# Designing a minibinder for Mediator subunit 11

The target is Mediator of RNA polymerase II transcription subunit 11.

Target sequence: MATYSLANERLRALEDIEREIGAILQNAGTVILELSKEKTNERLLDRQAAAFTASVQHVEAELSAQIRYLTQVATGQPHEGSSYSSRKDCQMALKRVDYARLKLSDVARTCEQMLEN

Starting binder sequence: MSKKEKKKKKKKKSNKKKIKRLKKLIEPAAKALERTDKRIEDVKKLIEKAKGDEELLELLKEDLDLFKFLREILQDIFDVFFDIAEKIKKKI

Backbone model:
Amino acid sequence: MATYSLANERLRALEDIEREIGAILQNAGTVILELSKEKTNERLLDRQAAAFTASVQHVEAELSAQIRYLTQVATGQPHEGSSYSSRKDCQMALKRVDYARLKLSDVARTCEQMLEN
Amino acid sequence: MSKKEKKKKKKKKSNKKKIKRLKKLIEPAAKALERTDKRIEDVKKLIEKAKGDEELLELLKEDLDLFKFLREILQDIFDVFFDIAEKIKKKI
């Protein structure tokens, strides 16, 4: 009973981490698009740079917290089904982040083409 | 100073500002890459200690995969920012 509750908490944390990684990519794309402009919104760029740093630090902290939690679990009790289910959900979320990676690459290519003028 | 010379000087000053702002993103990305590499090594050591506990091992491998993925994303972002900054520098 308690093991099912802990598995759900971990799954939710991993989903939040993956969502935030996607947000980091979107943030980077936003910065690149703004930099491609002749006149840039400096306030937006400063806000986006701070958000980038904060999100990266937050993801690192959340992943580290998951590791510390796992190392502090003293028992070897198996979580039948929960590891398998968590892995499938991570793979689906990683596919969504892959789309964001392709978008970032496209935005970067557009920015480089604009800079050639 | 002609109109053409004023426009060129204004664009060069704008490009210098863009490089400075990109540096503010490149430096944190590089530091995050270093920290992420250390975390990956830490998790690999924990995986070695977890032999014999198959469920803990699988959970640690999930976390290792996420750290490796974070590293890939940070490397991609760093490379994009660095390449754009270098391209702007060549125009100055």
């Amino acid at each position: 009973m308690a093991t099912y509750s802990l598995a759900n908490e971990r799954l939710r944390a991993l989903e939040d981490i993956e969502r935030e990684i996607g947000a980091i990519l979107q943030n980077a794309g936003t910065v690149i698009l703004e930099l491609s402009k002749e006149k840039t919104n400096e306030r937006l760029l400063d806000r986006q740079a701070a958000a980038f740093t904060a999100s990266v630090q937050h993801v690192e902290a959340e992943l580290s917290a998951q590791i510390r939690y796992l190392t502090q679990v003293a028992t070897g009790q198996p979580h039948e089904g929960s590891s398998y289910s968590s892995r499938k959900d991570c793979q689906m979320a990683l596919k969504r982040v892959d789309y964001a990676r392709l978008k970032l690459s496209d935005v970067a290519r557009t920015c480089e083409q604009m800079l050639e003028n | 100073m002609s109109k053409k010379e004023k426009k060129k000087k204004k664009k060069k000053k704008s490009n210098k500002k863009k490089i400075k702002r990109l540096k503010k993103l490149i430096e944190p990305a590089a530091k995050a890459l270093e920290r992420t590499d250390k975390r990956i090594e830490d998790v690999k050591k924990l995986i070695e200690k977890a032999k014999g506990d198959e469920e803990l091992l699988e959970l640690l491998k999930e976390d290792l995969d996420l750290f490796k993925f974070l590293r890939e994303i940070l490397q991609d972002i760093f490379d994009v920012f660095f390449d754009i900054a270098e391209k702007i520098k060549k125009k100055i």

All structures and binding effects here are computed, not measured, and could be mistaken.

## Around target R10 and E42

Trial 1. May I ask whether editing the starting binder, the current lead, with R to Y at position 35, D to Y at 63 and I to W at 88 is bad news for binding?

Prediction: Yes, it is bad news, so the lead stays. Binder R35 in the first helix and D63 in the second form salt bridges with target E60 and R10. Their tyrosine replacements lose both, although binder Y63 hydrogen-bonds to target Q66. Binder W88 keeps the contact with target L115. The lost charge pairs may contribute, but no edit is tested alone.

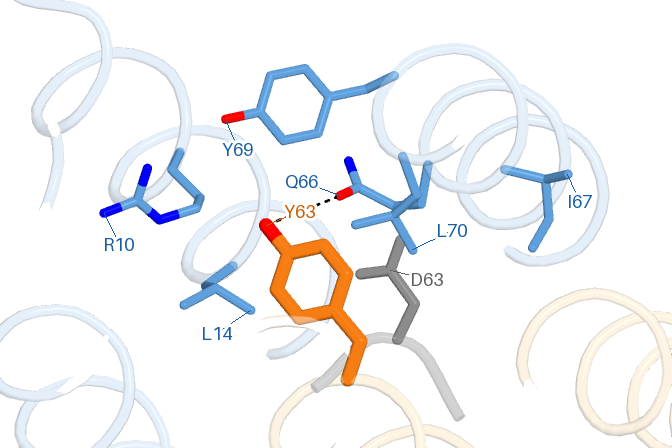
D to Y at binder position 63 near target R10, L14, Q66 and L70, with the old side chain gray, the new one orange and target residues blue. Here and below, any dashes link polar atoms that lie close in one sampled model; the description keeps to bonds found in a majority of the models.

Trial 2. Do K to R at position 17, K to P at 18 and E to Q at 62 improve, impair or maintain binding?

Prediction: They likely impair it and are dropped. Binder R17 gains a salt bridge to target E42, but binder Q62 loses one to target R10. Binder P18 gives up lysine's hydrogen bonds to the backbone of target L35 and K37, and proline may also disturb the first helix.

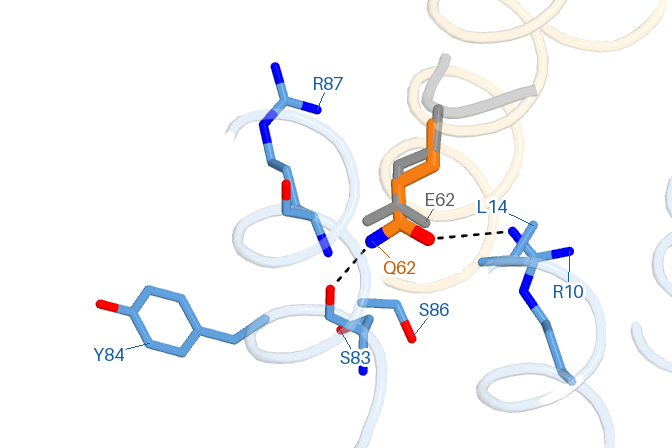
E to Q at binder position 62, with target R10, S86 and R87.

Trial 3. Is binding diminished by R to Y at position 21, E to R at 72 and K to T at 91?

Prediction: No, it should be about the same, and the lead stands. Binder Y21 rests against target E42 and D46 without arginine's salt bridges. Binder R72 pairs with target D98 but sits near the like charge of target R101, glutamate's former partner. Binder T91 lets go of target L115 and E116. The contacts do not explain why these losses are tolerated.

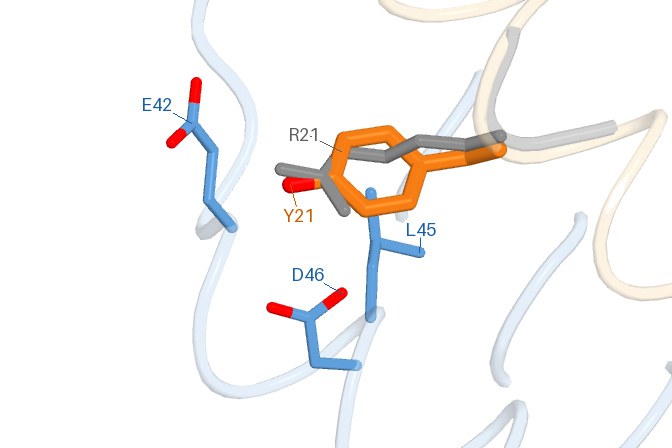
R to Y at binder position 21, with target E42, L45 and D46.

Trial 4. Could K to Y at position 17 weaken the interaction?

Prediction: Unlikely; it should stay similar, so the edit is set aside. Binder K17 only grazes target E42, whereas the tyrosine lies against E42 and L45. Extra surface contact at this spot on the first helix seems to add little.

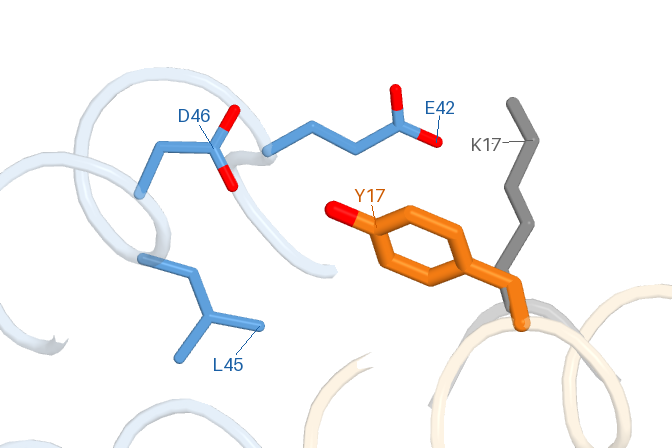
K to Y at binder position 17, with target E42, L45 and D46.

## The nonpolar middle of the interface

Trial 5. With L to Y at position 25, F to M at 67 and I to W at 73, is the binder expected to keep, gain or lose binding?

Prediction: It is likely to lose binding, and the lead is retained. Binder Y25 keeps leucine's contacts with target V31, A49 and F52 and adds a hydrogen bond to the A49 backbone. Binder W73 additionally reaches target I24, while binder M67 loses target L63. Farther off, binder L59 leaves target R10. The larger rings may crowd the interface, or the loss of F67 may matter.

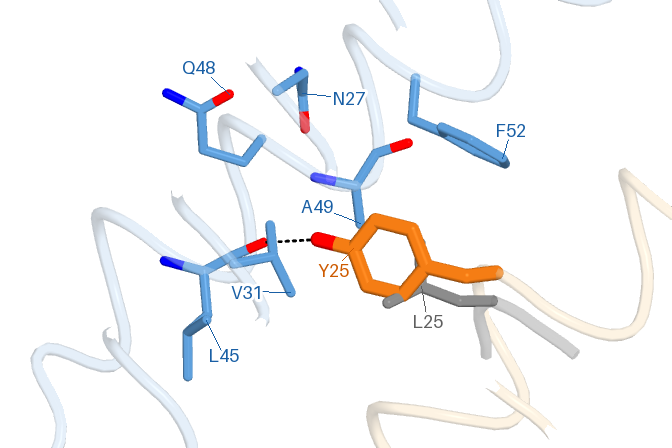
L to Y at binder position 25, with target V31, Q48, A49 and F52.

Trial 6. Are V to I at position 80, I to L at 84 and K to Y at 91 bad news for binding?

Prediction: Neither good nor bad, so none is kept. Late in the second helix, binder I80 trades target I32 and A108 for L104, and binder L84 loses target I32 while keeping C111. Binder Y91 holds target E116 but not L115. The nonpolar contacts shift with no evident net benefit.

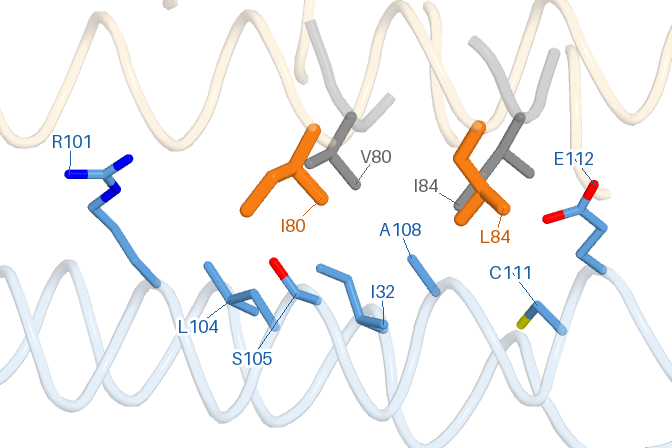
V to I at binder position 80 and I to L at 84, with target I32, L104, A108 and C111.

Trial 7. Estimate whether L to F at position 70 improves, impairs or maintains binding.

Prediction: It likely improves binding, and this variant becomes the current lead. Midway along the binder's second helix, leucine touches target I21 and V59. Phenylalanine keeps these and extends to target V56, E60 and L63. The edit is made alone, so the gain is its own, plausibly because the broad ring fills this mostly nonpolar hollow more fully.

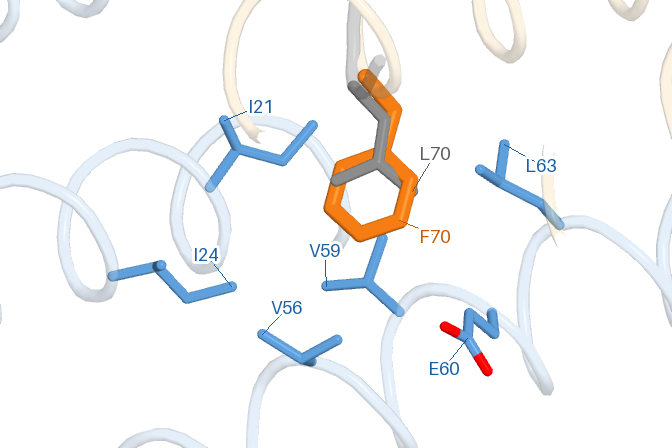
L to F at binder position 70, with target I21, V56, V59, E60 and L63.

Trial 8. Do R to L at position 35, L to A at 66 and F to M at 69 diminish binding?

Prediction: No, it should be essentially unchanged, and the lead stays. Binder L35 touches target E60 without the salt bridge, and the small binder A66 largely withdraws from target L14 and L63. Binder M69 covers target I21, L94 and V97 as phenylalanine does. Losing the E60 bridge therefore need not be costly, which cautions against blaming it for trial 1.

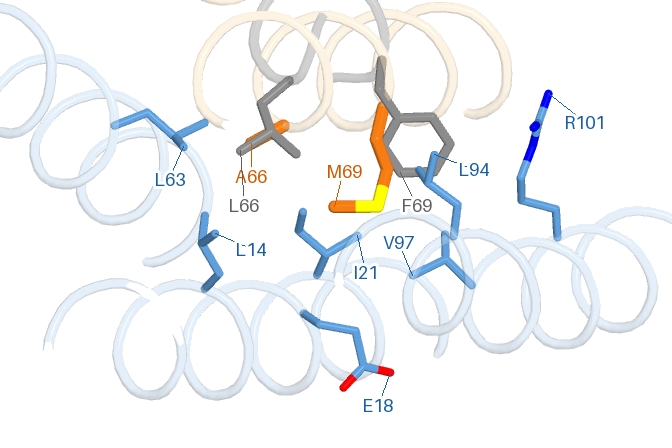
L to A at binder position 66 and F to M at 69, with target L14, I21, L63, L94 and V97.

## Beside target R101 and D46

Trial 9. Could D to Y at position 76, K to Y at 87 and I to L at 88 weaken the interaction?

Prediction: Probably not; it should remain similar, and the edits are left behind. Binder Y76 exchanges a salt bridge with target R101 for contact with R101 and L104 and a hydrogen bond to the S105 backbone. Binder Y87 gives up lysine's bridge to target E112 and meets L115 and E116 instead. Binder L88 still touches target L115. New packing may offset the lost charge pairs.

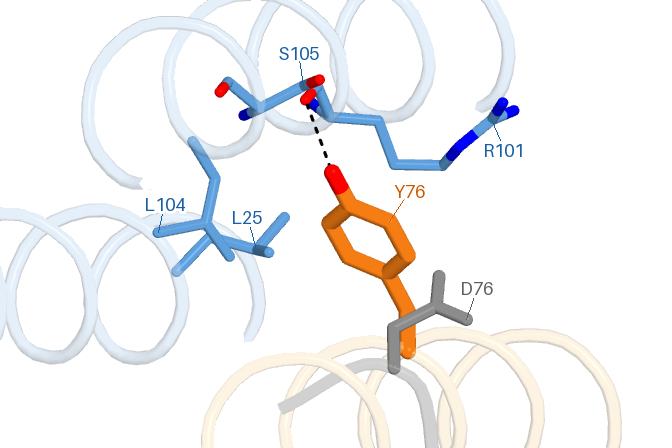
D to Y at binder position 76, with target R101, L104 and S105.

Trial 10. Should K to R at position 24 keep, gain or lose binding?

Prediction: It is likely to keep it, leaving the lead unchanged. Binder K24, on the first helix, only brushes target D46, while arginine forms a salt bridge with it. Such a pair may be worth little if water competes for both charges.

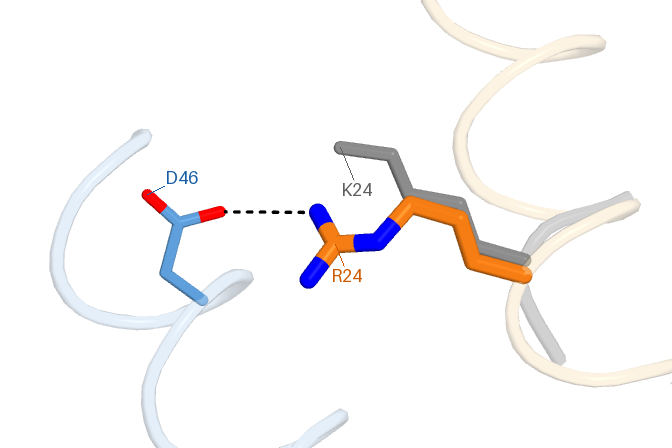
K to R at binder position 24, with target D46.

Trial 11. Would K to Q at position 17, R to K at 21 and F to H at 70 be bad news for binding?

Prediction: No, neither good nor bad, and they are not adopted. Binder Q17 touches target E42, while binder K21 keeps the salt bridge to target D46 but not the one to E42. The smaller, more polar binder H70 retains only target V59. New contacts from binder I77 to target I24 and binder F81 to target V31 may compensate.

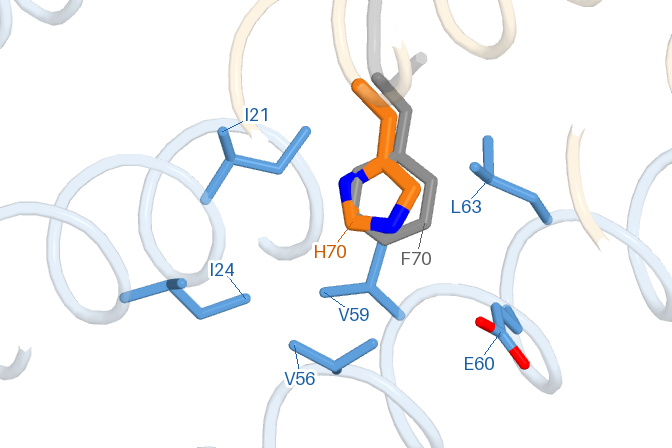
F to H at binder position 70, with target I21, V56, V59 and L63.

## Along the binder's two helices

Trial 12. Will F to L at position 70, I to V at 73 and K to I at 87 improve, impair or maintain binding?

Prediction: They likely maintain it, so the lead holds. Binder L70 retreats to target I21 and V59. Binder V73 keeps isoleucine's contacts with target I21, L25 and R101, and binder I87 touches target E112 without a salt bridge. Since this undoes the gain-producing edit of trial 7, the other edits may be making up the difference.

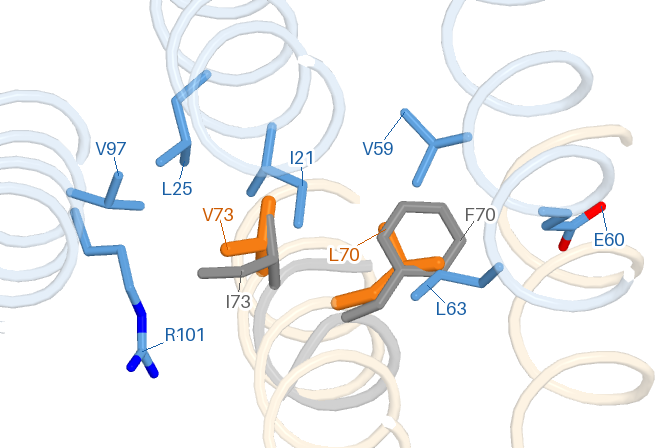
F to L at binder position 70 and I to V at 73, with target I21, L25, V59 and R101.

Trial 13. Is binding diminished in the variant with R to H at position 21, L to M at 25 and L to V at 56?

Prediction: No, it should hold about level, and the lead stays. Binder H21 replaces the salt bridges to target E42 and D46 with a hydrogen bond to D46. Binder V56 moves from target L70 to V73. Binder M25 keeps leucine's partners and adds target A28, suggesting that this site accepts a flexible nonpolar chain.

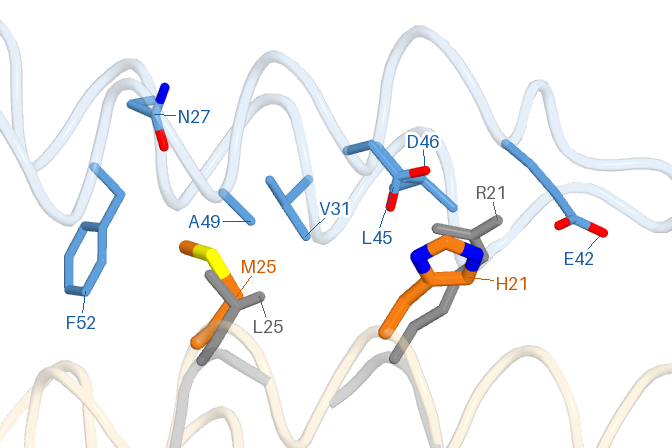
R to H at binder position 21 and L to M at 25, with target V31, E42, D46 and F52.

Trial 14. Might L to M at position 46, L to I at 59 and V to T at 80 weaken the interaction?

Prediction: Unlikely; it should stay similar, and none is carried forward. Binder M46 shifts from target T71 to I67. Binder I59 keeps target L70 but loses R10, including a backbone hydrogen bond. The polar binder T80 only skims target I32 and A108. The thinner contacts do not account for the steady outcome.

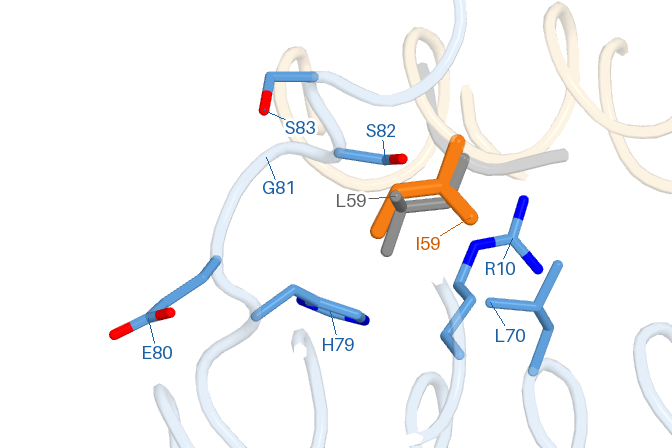
L to I at binder position 59, with target R10 and L70.

Trial 15. With S to N at position 14, I to V at 73 and V to I at 80, should the binder keep, gain or lose binding?

Prediction: It is likely to gain binding and becomes the current lead. Binder N14 grazes target E38, where serine has no stable contact. Binder V73 preserves the contacts with target I21, L25 and R101, while binder I80 adds target L104 to I32 and A108. Fuller packing there may help, but the edits at 73 and 80 each appear in an earlier neutral trial, so neither can take the credit alone.

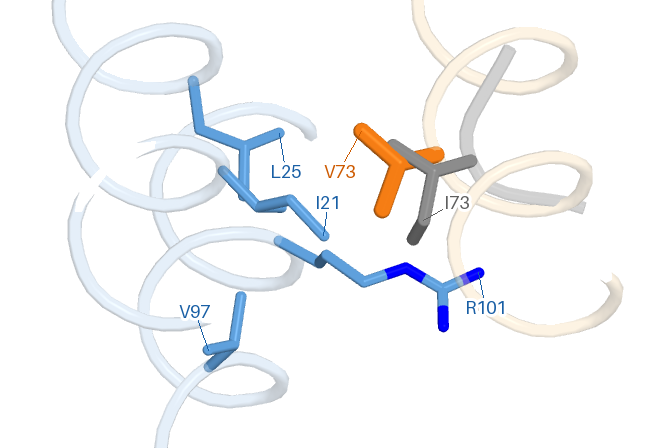
I to V at binder position 73, with target I21, L25, V97 and R101.

Trial 16. May I ask whether R to I at position 21, F to L at 69 and K to I at 87 are bad news for binding?

Prediction: No, they are good news, and all join the lead. Binder I21 lies against target L45 and D46, giving up arginine's salt bridges. Binder L69 keeps target L94 and V97 but releases I21 and R101. Binder I87 trades a bridge to target E116 for contact along E112, L115 and E116. Nonpolar chains may suit the patches around target L45 and L115, though the edits' separate effects are unknown.

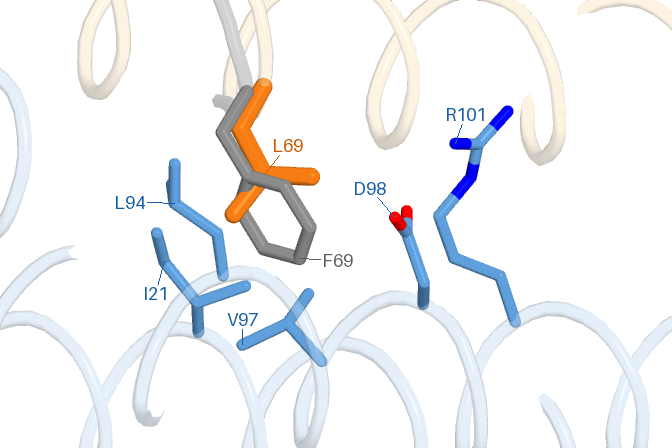
F to L at binder position 69, with target I21, L94, V97 and R101.

## The whole interface

The best design carries the edits from trials 7, 15 and 16. It is predicted to bind far better than the start, with a confidently modelled interface.

Final binder sequence: MSKKEKKKKKKKKNNKKKIKILKKLIEPAAKALERTDKRIEDVKKLIEKAKGDEELLELLKEDLDLFKLFREVLQDIFDIFFDIAEIIKKKI

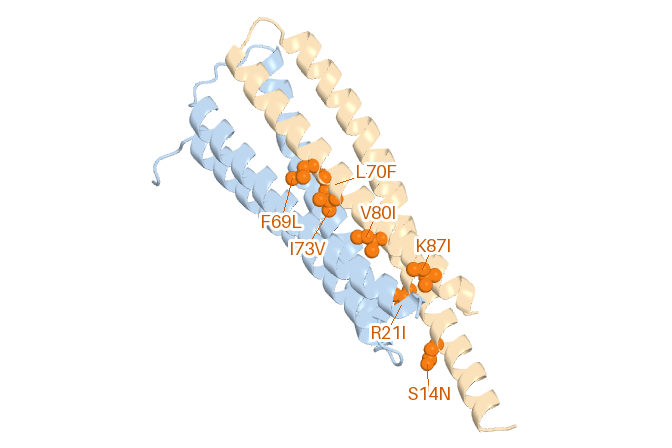
The final complex, with the target pale blue, the binder pale orange and side chains that differ from the start as orange spheres.

The predictions favor a long nonpolar binder face. Its best-supported feature is F70 against target I21, V56, V59 and L63, although combinations with leucine or histidine there hold level. Medium or small nonpolar chains at binder positions 25, 69, 73 and 80 cover target F52, V97, L25 and L104, respectively, with F67 against target L63 and I67. Isoleucines at binder 21 and 87 belong to an improving combination, whereas extra contacts from 17 or 24 alone bring no predicted gain.

The predictions also favor keeping acidic binder residues 62 and 63 beside target R10, and binder K18 by the backbone of target L35 and K37. They argue against proline at 18 and against tyrosine at 25 together with tryptophan at 73 and methionine at 67. These cautions all come from grouped edits, so the cost of any one remains uncertain.